A nanobody against a GST N-terminal domain-containing protein

The surface covered by this nanobody had two characters. One part was a greasy helix near the target's N terminus, rich in phenylalanine, leucine and isoleucine, that ran into a short loop. Beside it lay a helix bearing lysine and arginine. The target was a GST N-terminal domain-containing protein, possibly just one domain of it.

Target sequence: MKLVRWFLGCIILFFNFVFTPRSKKRASDEQAQLDQQTSQFKLYQFKACPFCVKVRRAIKREGLNIETRDAKDNEQYRQELLEQGGKVKVPCLRIEQNGQVQWLYESNDIIAYLNKVAA

Starting nanobody: QVQLVESGGGLVQAGGSLRLSCAASGSIYSAYFWGWYRQAPGKQRDFLAVIDEYGGTKYADSVKGRFTISRDNAKNTAYLQMNSLKVEDTAVYYCAALLLDYEPGLYWGQGTQVTVSS

In silico complex, binder last:
Amino acid sequence: MKLVRWFLGCIILFFNFVFTPRSKKRASDEQAQLDQQTSQFKLYQFKACPFCVKVRRAIKREGLNIETRDAKDNEQYRQELLEQGGKVKVPCLRIEQNGQVQWLYESNDIIAYLNKVAA
Amino acid sequence: QVQLVESGGGLVQAGGSLRLSCAASGSIYSAYFWGWYRQAPGKQRDFLAVIDEYGGTKYADSVKGRFTISRDNAKNTAYLQMNSLKVEDTAVYYCAALLLDYEPGLYWGQGTQVTVSS
Repeated sequence: MKLVRWFLGCIILFFNFVFTPRSKKRASDEQAQLDQQTSQFKLYQFKACPFCVKVRRAIKREGLNIETRDAKDNEQYRQELLEQGGKVKVPCLRIEQNGQVQWLYESNDIIAYLNKVAA
Repeated sequence: QVQLVESGGGLVQAGGSLRLSCAASGSIYSAYFWGWYRQAPGKQRDFLAVIDEYGGTKYADSVKGRFTISRDNAKNTAYLQMNSLKVEDTAVYYCAALLLDYEPGLYWGQGTQVTVSS
């Protein structure tokens, strides 16, 4: 499973490098409102994880700006995933709104949530 | 088990057209990426075209303007429309699909022969 994910990650990274999704465009004030909302979001991820690449491509396609946190090379981020999110698993979207934090796992659920945010 | 099945190959005269199809069976989810490649005898397998999950495409320079990749997600199928065929397009054509949501992997078809005669 780890080897299969690594191999798929290498393939999808190559295609993503060559073939970046075209971002959705909006009026400047609409984009600024989205950026303010997403400034509180954090995507915990591994760069070469194929499901993390899938989420990053969806973020790019929707024209969202979300900070990424590389949990492979940062022990503090893995500790945050375990202790605050409940499990060391990526991708995971940390959603902070009105002082409350949600930890959303699973690439397809993250993409569905972000599509609604961008709608 | 996921399998890719190519069809549409055959013999065609130079200047003619062919449409190749590639269907993924055994998966209820659409493939993430599709690609088309070809291999002439004694040569390496060459990239031709790729289509991403949003319908964006890229082509090798040798086929730009003549070949068009497309996809039908409901049928889990990719197509390669080949126009203005040349003798040097003679090769075995392969489709490839990258699946992520069901049985993740890079899958290849068996290949279909395209022969362009002058």

All structures, and every verdict on whether a mutation strengthened, weakened or preserved binding, came from computation rather than measurement. Residues are numbered sequentially along each chain, without an antibody numbering scheme. Mutations always belong to the binder, and each design was built on and compared with the best so far, called the reference.

The first design was Phe33Tyr + Val50Thr. In CDR1, Phe33 lay against the target's Phe15 and Arg57, while Val50 in CDR2 grazed Phe15. The predicted effect was strongly negative, and the model could not place the binder reliably. Both mutations added a hydroxyl near an aromatic surface, where it may have lacked a hydrogen-bond partner.

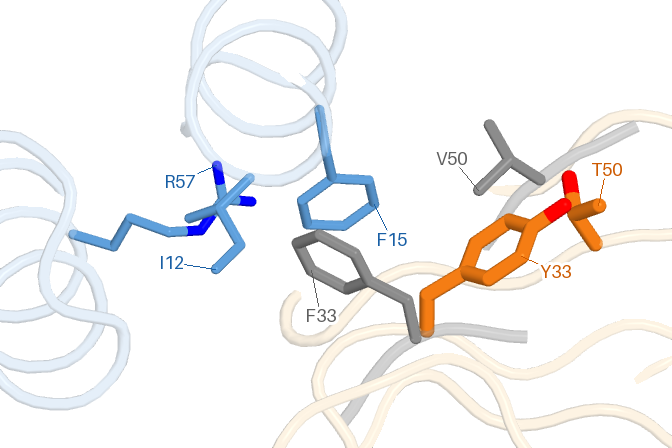
Phe33Tyr + Val50Thr near target Ile12, Phe15 and Arg57, with old side chains in gray, new ones in orange and target residues in blue. Throughout, dashed lines are the polar contacts of just the one model drawn; some don't hold up in repeat predictions, and the text doesn't count them.

Glu53Ser + Gly56Lys changed CDR2, where Glu53 formed a salt bridge with the target's Arg57 and Gly56 just reached its Phe19. This design scored far below the reference, with no dependable binding position. Removing an acid and adding a base probably made the loop a poor partner for a positively charged surface.

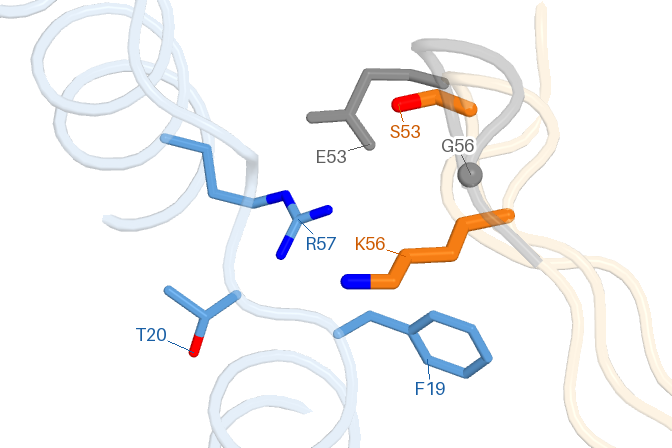
Glu53Ser + Gly56Lys beside target Phe19, Thr20 and Arg57.

Next came Lys58Phe + Asp101Trp. Lys58 in CDR2 rested on the target's Val18 and Phe19, and Asp101 in CDR3 paired with its Lys54 and hydrogen-bonded to its Asn108. By the model, the variant was much less likely to bind, and its placement was uncertain. Tryptophan cannot make a salt bridge, which casts suspicion on position 101, although the phenylalanine may have contributed.

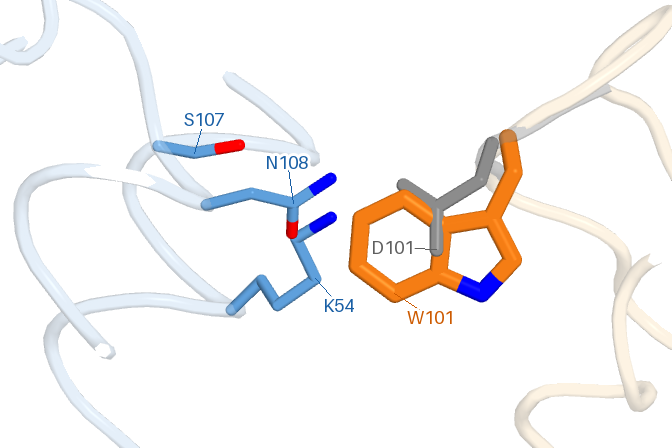
Asp101Trp, laid onto the reference pose, with target Lys54, Ser107 and Asn108.

Glu53Gln + Leu106Trp altered the acid facing the target's Arg57 and a CDR3 leucine touching its Ile11. The result was a large predicted loss, without a trustworthy complex to inspect. Glutamine keeps the shape of glutamate but not its charge, so the missing salt bridge was one candidate cause and the added bulk at 106 another.

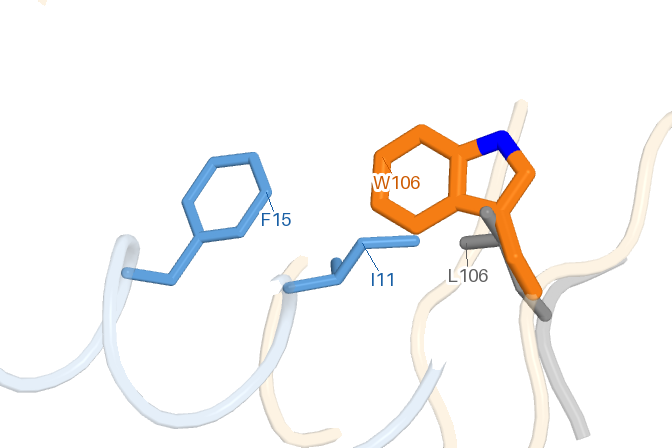
Leu106Trp next to target Ile11 and Phe15.

In Ile51Tyr + Leu100Met, the original CDR2 isoleucine had only brushed the target's Phe19, and the CDR3 leucine had leaned on its Lys54. The pair was expected to hurt badly, and no clear binding mode emerged. Position 51 usually points into a nanobody's core, where tyrosine may not have fitted, while methionine is more flexible than leucine and can cost more to hold still.

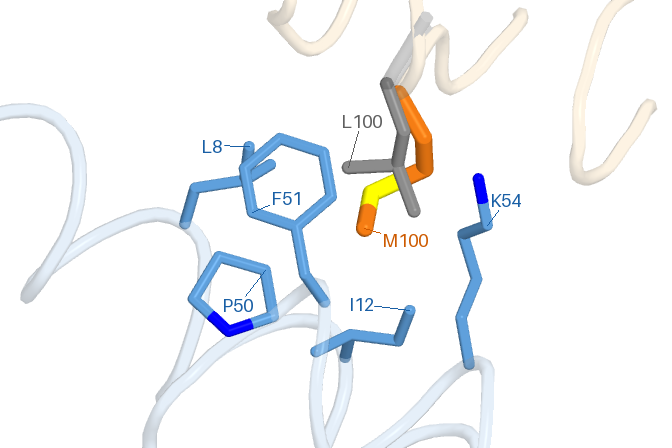
Leu100Met among target Leu8, Ile12, Pro50, Phe51 and Lys54.

Gly56Asp + Leu98Ile replaced the glycine at the edge of the target's Phe19 and a CDR3 leucine resting on its Ile12. The predicted effect was positive, and this design became the reference. Asp56 formed a salt bridge with target Arg61, and Ile98 reached both Ile12 and Phe15. Elsewhere, binder Val50 settled against target Phe19, while binder Tyr32 left Ile12. An acid for the basic helix and a reshaped hydrocarbon for the greasy one both made chemical sense, and either could have supplied the gain.

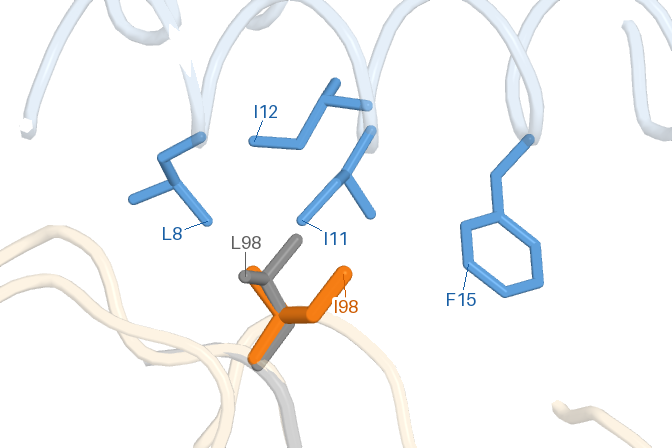
Leu98Ile with target Leu8, Ile11, Ile12 and Phe15.

Phe33Ile + Tyr54Gln removed two rings, one spanning the target's Phe15 and Arg57, the other, in CDR2, lying on its Pro21 and Arg61. The design scored well below the reference. Ile33 kept Phe15 but lost Arg57, and Gln54 kept Arg61 but lost Pro21. The salt bridge to Arg61 also passed from binder Asp56 to Glu53. Broad aromatic faces probably suited these sites because they could cover a hydrophobic residue and an arginine at once.

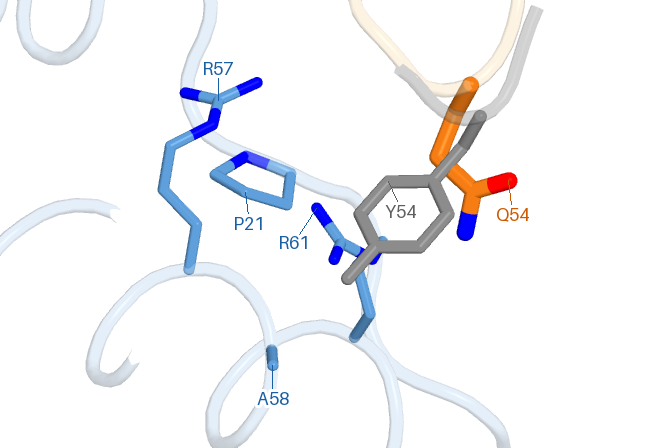
Tyr54Gln facing target Pro21, Arg57, Ala58 and Arg61.

Tyr32His + Leu106Trp followed. Tyr32 in CDR1 then lay along the target's Lys54 and Arg57, and Leu106 made only glancing contact with its Leu8 and Ile11. The model gave a large predicted gain, and both mutations joined the reference. His32 retained Lys54, while Trp106 spread over Phe7 and Ile11, plausibly burying more of the greasy helix. Other contacts shifted too: binder Phe33 gained target Phe19, Ile98 left Ile12, and Asp56 traded Arg61 for Arg22. Neither mutation was tested alone, but the earlier loss with Trp106 now seemed more likely due to its companion, Glu53Gln.

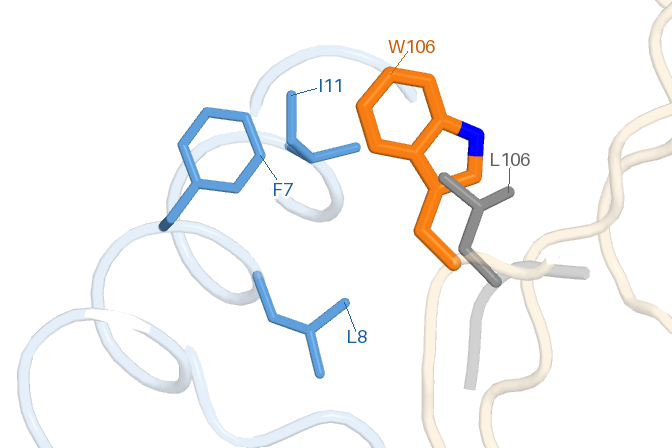
Leu106Trp beside target Phe7, Leu8 and Ile11.

Asp56Ser + Asp101Glu changed two acids, the first paired with the target's Arg22 and the second with its Lys54 and Asn108. Binding became far less likely by the model, which found no convincing arrangement. Serine gave up a charge. Glutamate kept one, but its extra methylene may have put it out of register with its partners.

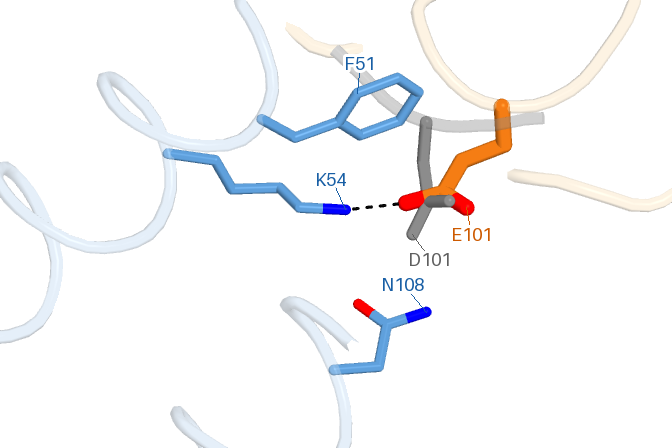
Asp101Glu with target Phe51, Lys54 and Asn108.

In Tyr54His + Leu100Tyr, the outgoing tyrosine covered the target's Pro21 and Arg61, and the outgoing leucine sat among its Ile12, Pro50 and Lys54. The predicted effect was sharply negative, and the complex could not be modelled with confidence. Histidine offered a smaller ring at 54, and tyrosine may have crowded the space between the two target helices.

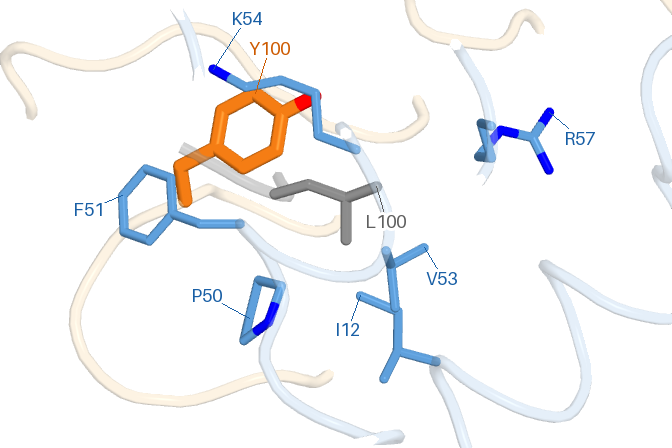
Leu100Tyr among target Ile12, Pro50, Phe51, Val53, Lys54 and Arg57.

Asp52Phe + Gly105Ser replaced a CDR2 acid that touched the target's Phe19 and bridged to its Arg57, along with a CDR3 glycine skimming its Leu8. This was a large predicted loss, leaving the binding position unresolved. Phenylalanine might have suited Phe19, but it could not balance the arginine's charge. Serine may also have restricted a backbone that needed glycine's freedom.

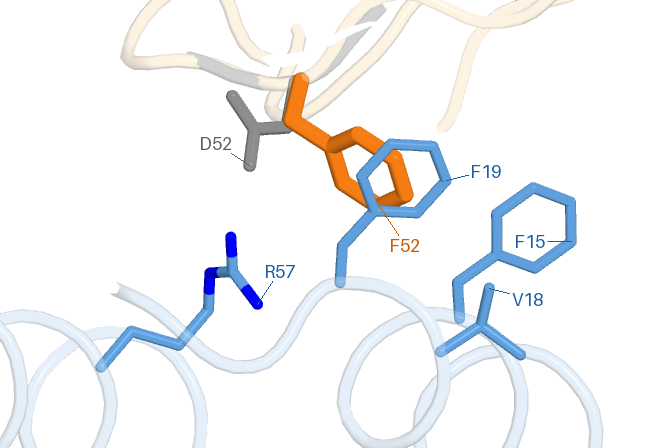
Asp52Phe, overlaid on the reference pose, near target Phe15, Val18, Phe19 and Arg57.

Tyr54Thr + Leu100Ile revisited the ring on the target's Pro21 and Arg61 and the leucine between its Ile12, Pro50 and Lys54. The variant fell far below the reference in the prediction and had no reliable placement. Threonine was probably too short to replace the ring. Isoleucine matches leucine in size but branches nearer the backbone, which may also have mattered.

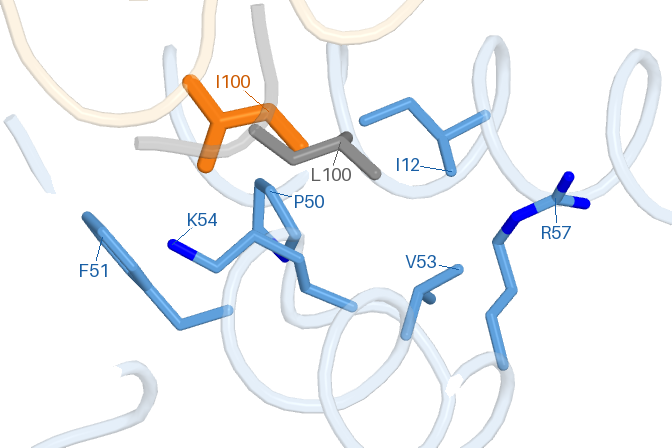
Leu100Ile surrounded by target Ile12, Pro50, Phe51, Val53, Lys54 and Arg57.

Asp56Ile + Lys58Tyr exchanged the acid paired with the target's Arg22 and the lysine lying across its Val18 and Phe19. These mutations were expected to hurt considerably. Ile56 hardly met Arg22, and Tyr58 held only Phe19. A likely cost was the loss of a polar interaction at 56 with nothing to replace it.

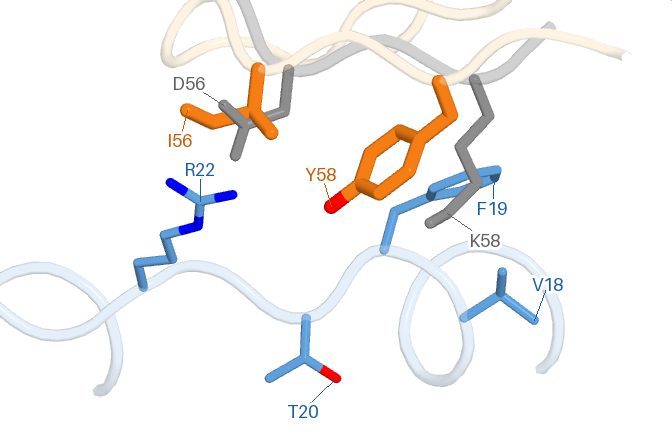
Asp56Ile + Lys58Tyr along target Val18, Phe19, Thr20 and Arg22.

Val50Ile + Trp106Thr acted on a valine touching the target's Phe15 and Phe19 and the tryptophan covering its Phe7 and Ile11. The predicted effect was heavily negative. Ile50 kept both phenylalanines, but Thr106 lost Phe7 and scarcely reached Ile11. Nearby, binder Asp101 lost its hydrogen bond to target Asn108, and binder Pro104 left target Phe51. This suggested that the large ring helped seat CDR3 as a whole.

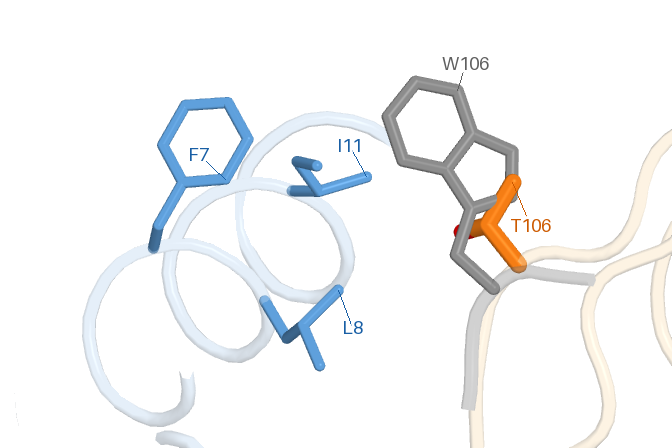
Trp106Thr opposite target Phe7, Leu8 and Ile11.

With Phe33Ser + Leu100Tyr, the residues replaced were the ring contacting the target's Phe15, Phe19 and Arg57 and the leucine contacting its Ile12, Pro50 and Lys54. The model judged this design much less likely to bind and could not settle on a complex. Serine would have left a central hydrophobic patch uncovered, and tyrosine again risked crowding at 100.

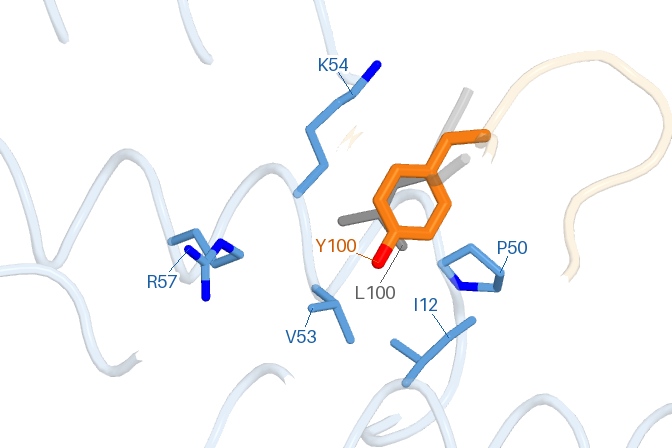
Leu100Tyr, superposed on the reference pose, with target Ile12, Pro50, Val53, Lys54 and Arg57.

Asp56Gln + Lys58Trp returned to the acid bridging to the target's Arg22 and the lysine on its Val18 and Phe19. It scored above the reference and took its place. Gln56 hydrogen-bonded to the backbone of target Thr20 and Arg22 and lay against Pro21 and Arg22. Trp58 rested on Phe19, as did the binder's framework residue Phe47, while binder Val50 left target Phe15. Backbone hydrogen bonds may have more than repaid the lost salt bridge, something isoleucine could not do. The aromatic cluster may have helped too, though a ring at 58 had twice appeared in losing designs.

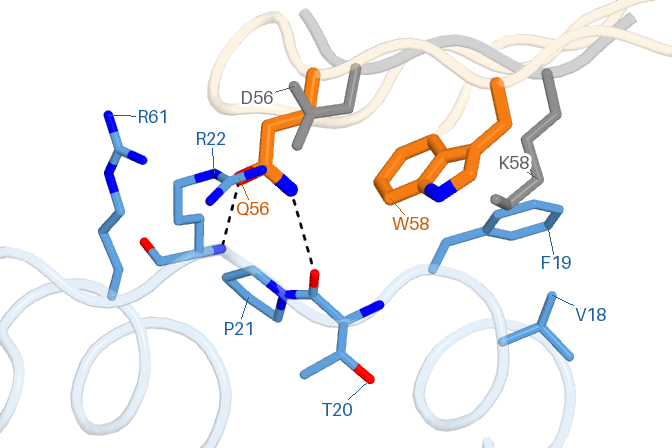
Asp56Gln + Lys58Trp with target Val18, Phe19, Thr20, Pro21, Arg22 and Arg61.

Tyr54Asp + Gln56Gly replaced the tyrosine on the target's Pro21 and Arg61 and the glutamine gripping its loop from Thr20 to Arg22. A steep predicted loss followed, with no credible binding position. Although aspartate could in principle have paired with Arg61, the two mutations probably removed most of the hold on that loop.

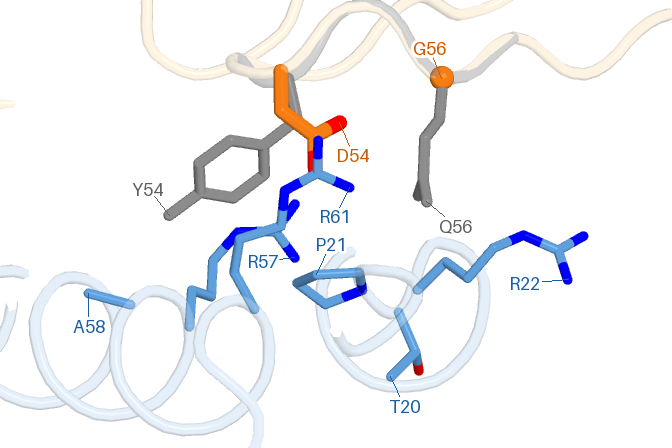
Tyr54Asp + Gln56Gly, laid onto the reference pose, near target Thr20, Pro21, Arg22, Arg57 and Arg61.

Tyr29Arg + Glu53Gln combined a CDR1 position that had no lasting target contact with the acid bridging to the target's Arg57. The design was expected to hurt binding greatly. Arg29 found no steady partner, Gln53 merely grazed target Lys54, and binder Gln56 lost its hydrogen bond to Thr20. Every design that neutralized Glu53 had fared badly, pointing to its charge, though the added arginine could also have been repelled by this basic surface.

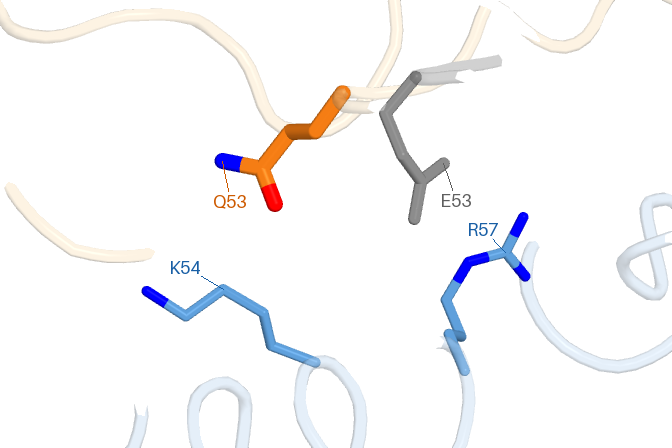
Glu53Gln near target Lys54 and Arg57.

Tyr29Asn + Gly105Ala changed the same noncontacting tyrosine and the glycine close to the target's Leu8. It scored far below the reference. Neither new residue made a lasting contact. Binder Tyr54 shifted from target Pro21 to Ala58, Gln56 lost its bond to Thr20, and Leu100 left Ile12. Direct contacts at the mutated sites did not explain the loss, so an effect on loop shape was possible.

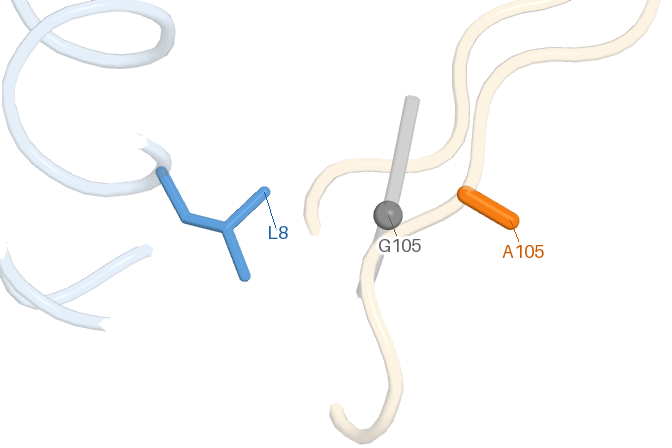
Gly105Ala beside target Leu8.

The best design overall was therefore the one made by Asp56Gln + Lys58Trp. Relative to the start, it carried Tyr32His + Gly56Gln + Lys58Trp + Leu98Ile + Leu106Trp. It was far more likely to bind by the model, and its interface was predicted with confidence.

Final nanobody: QVQLVESGGGLVQAGGSLRLSCAASGSIYSAHFWGWYRQAPGKQRDFLAVIDEYGQTWYADSVKGRFTISRDNAKNTAYLQMNSLKVEDTAVYYCAAILLDYEPGWYWGQGTQVTVSS

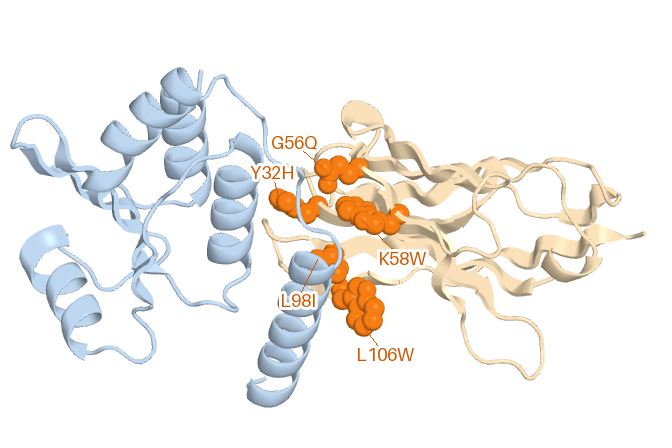
The whole final complex, with the target pale blue, the binder pale orange and side chains that differ from the start as orange spheres.

Since mutations always came in pairs, preferences at single positions remained inferences. On the greasy side, the predictions favored a large ring at binder position 106 over target Phe7 and Ile11, isoleucine at 98 against Phe15, and binder Phe33, Phe47, Val50 and Trp58 around target Phe19. On the basic side, they favored acids, with binder Asp52 and Glu53 facing target Arg57 and a short aspartate at 101 facing target Lys54, which binder His32 also touched. Leucine suited position 100 between the helices. For the target's loop, they favored tyrosine at binder position 54, over Pro21 and Arg61, and glutamine at 56 to hydrogen-bond to the backbone.

The predictions argued against neutralizing the acids at 52, 53 and 101, adding positive charge, shrinking the rings at 33, 54 and 106, or replacing Leu100. They also counselled caution with binder Tyr29 and Gly105, which contacted little but may have shaped the loops that met the target.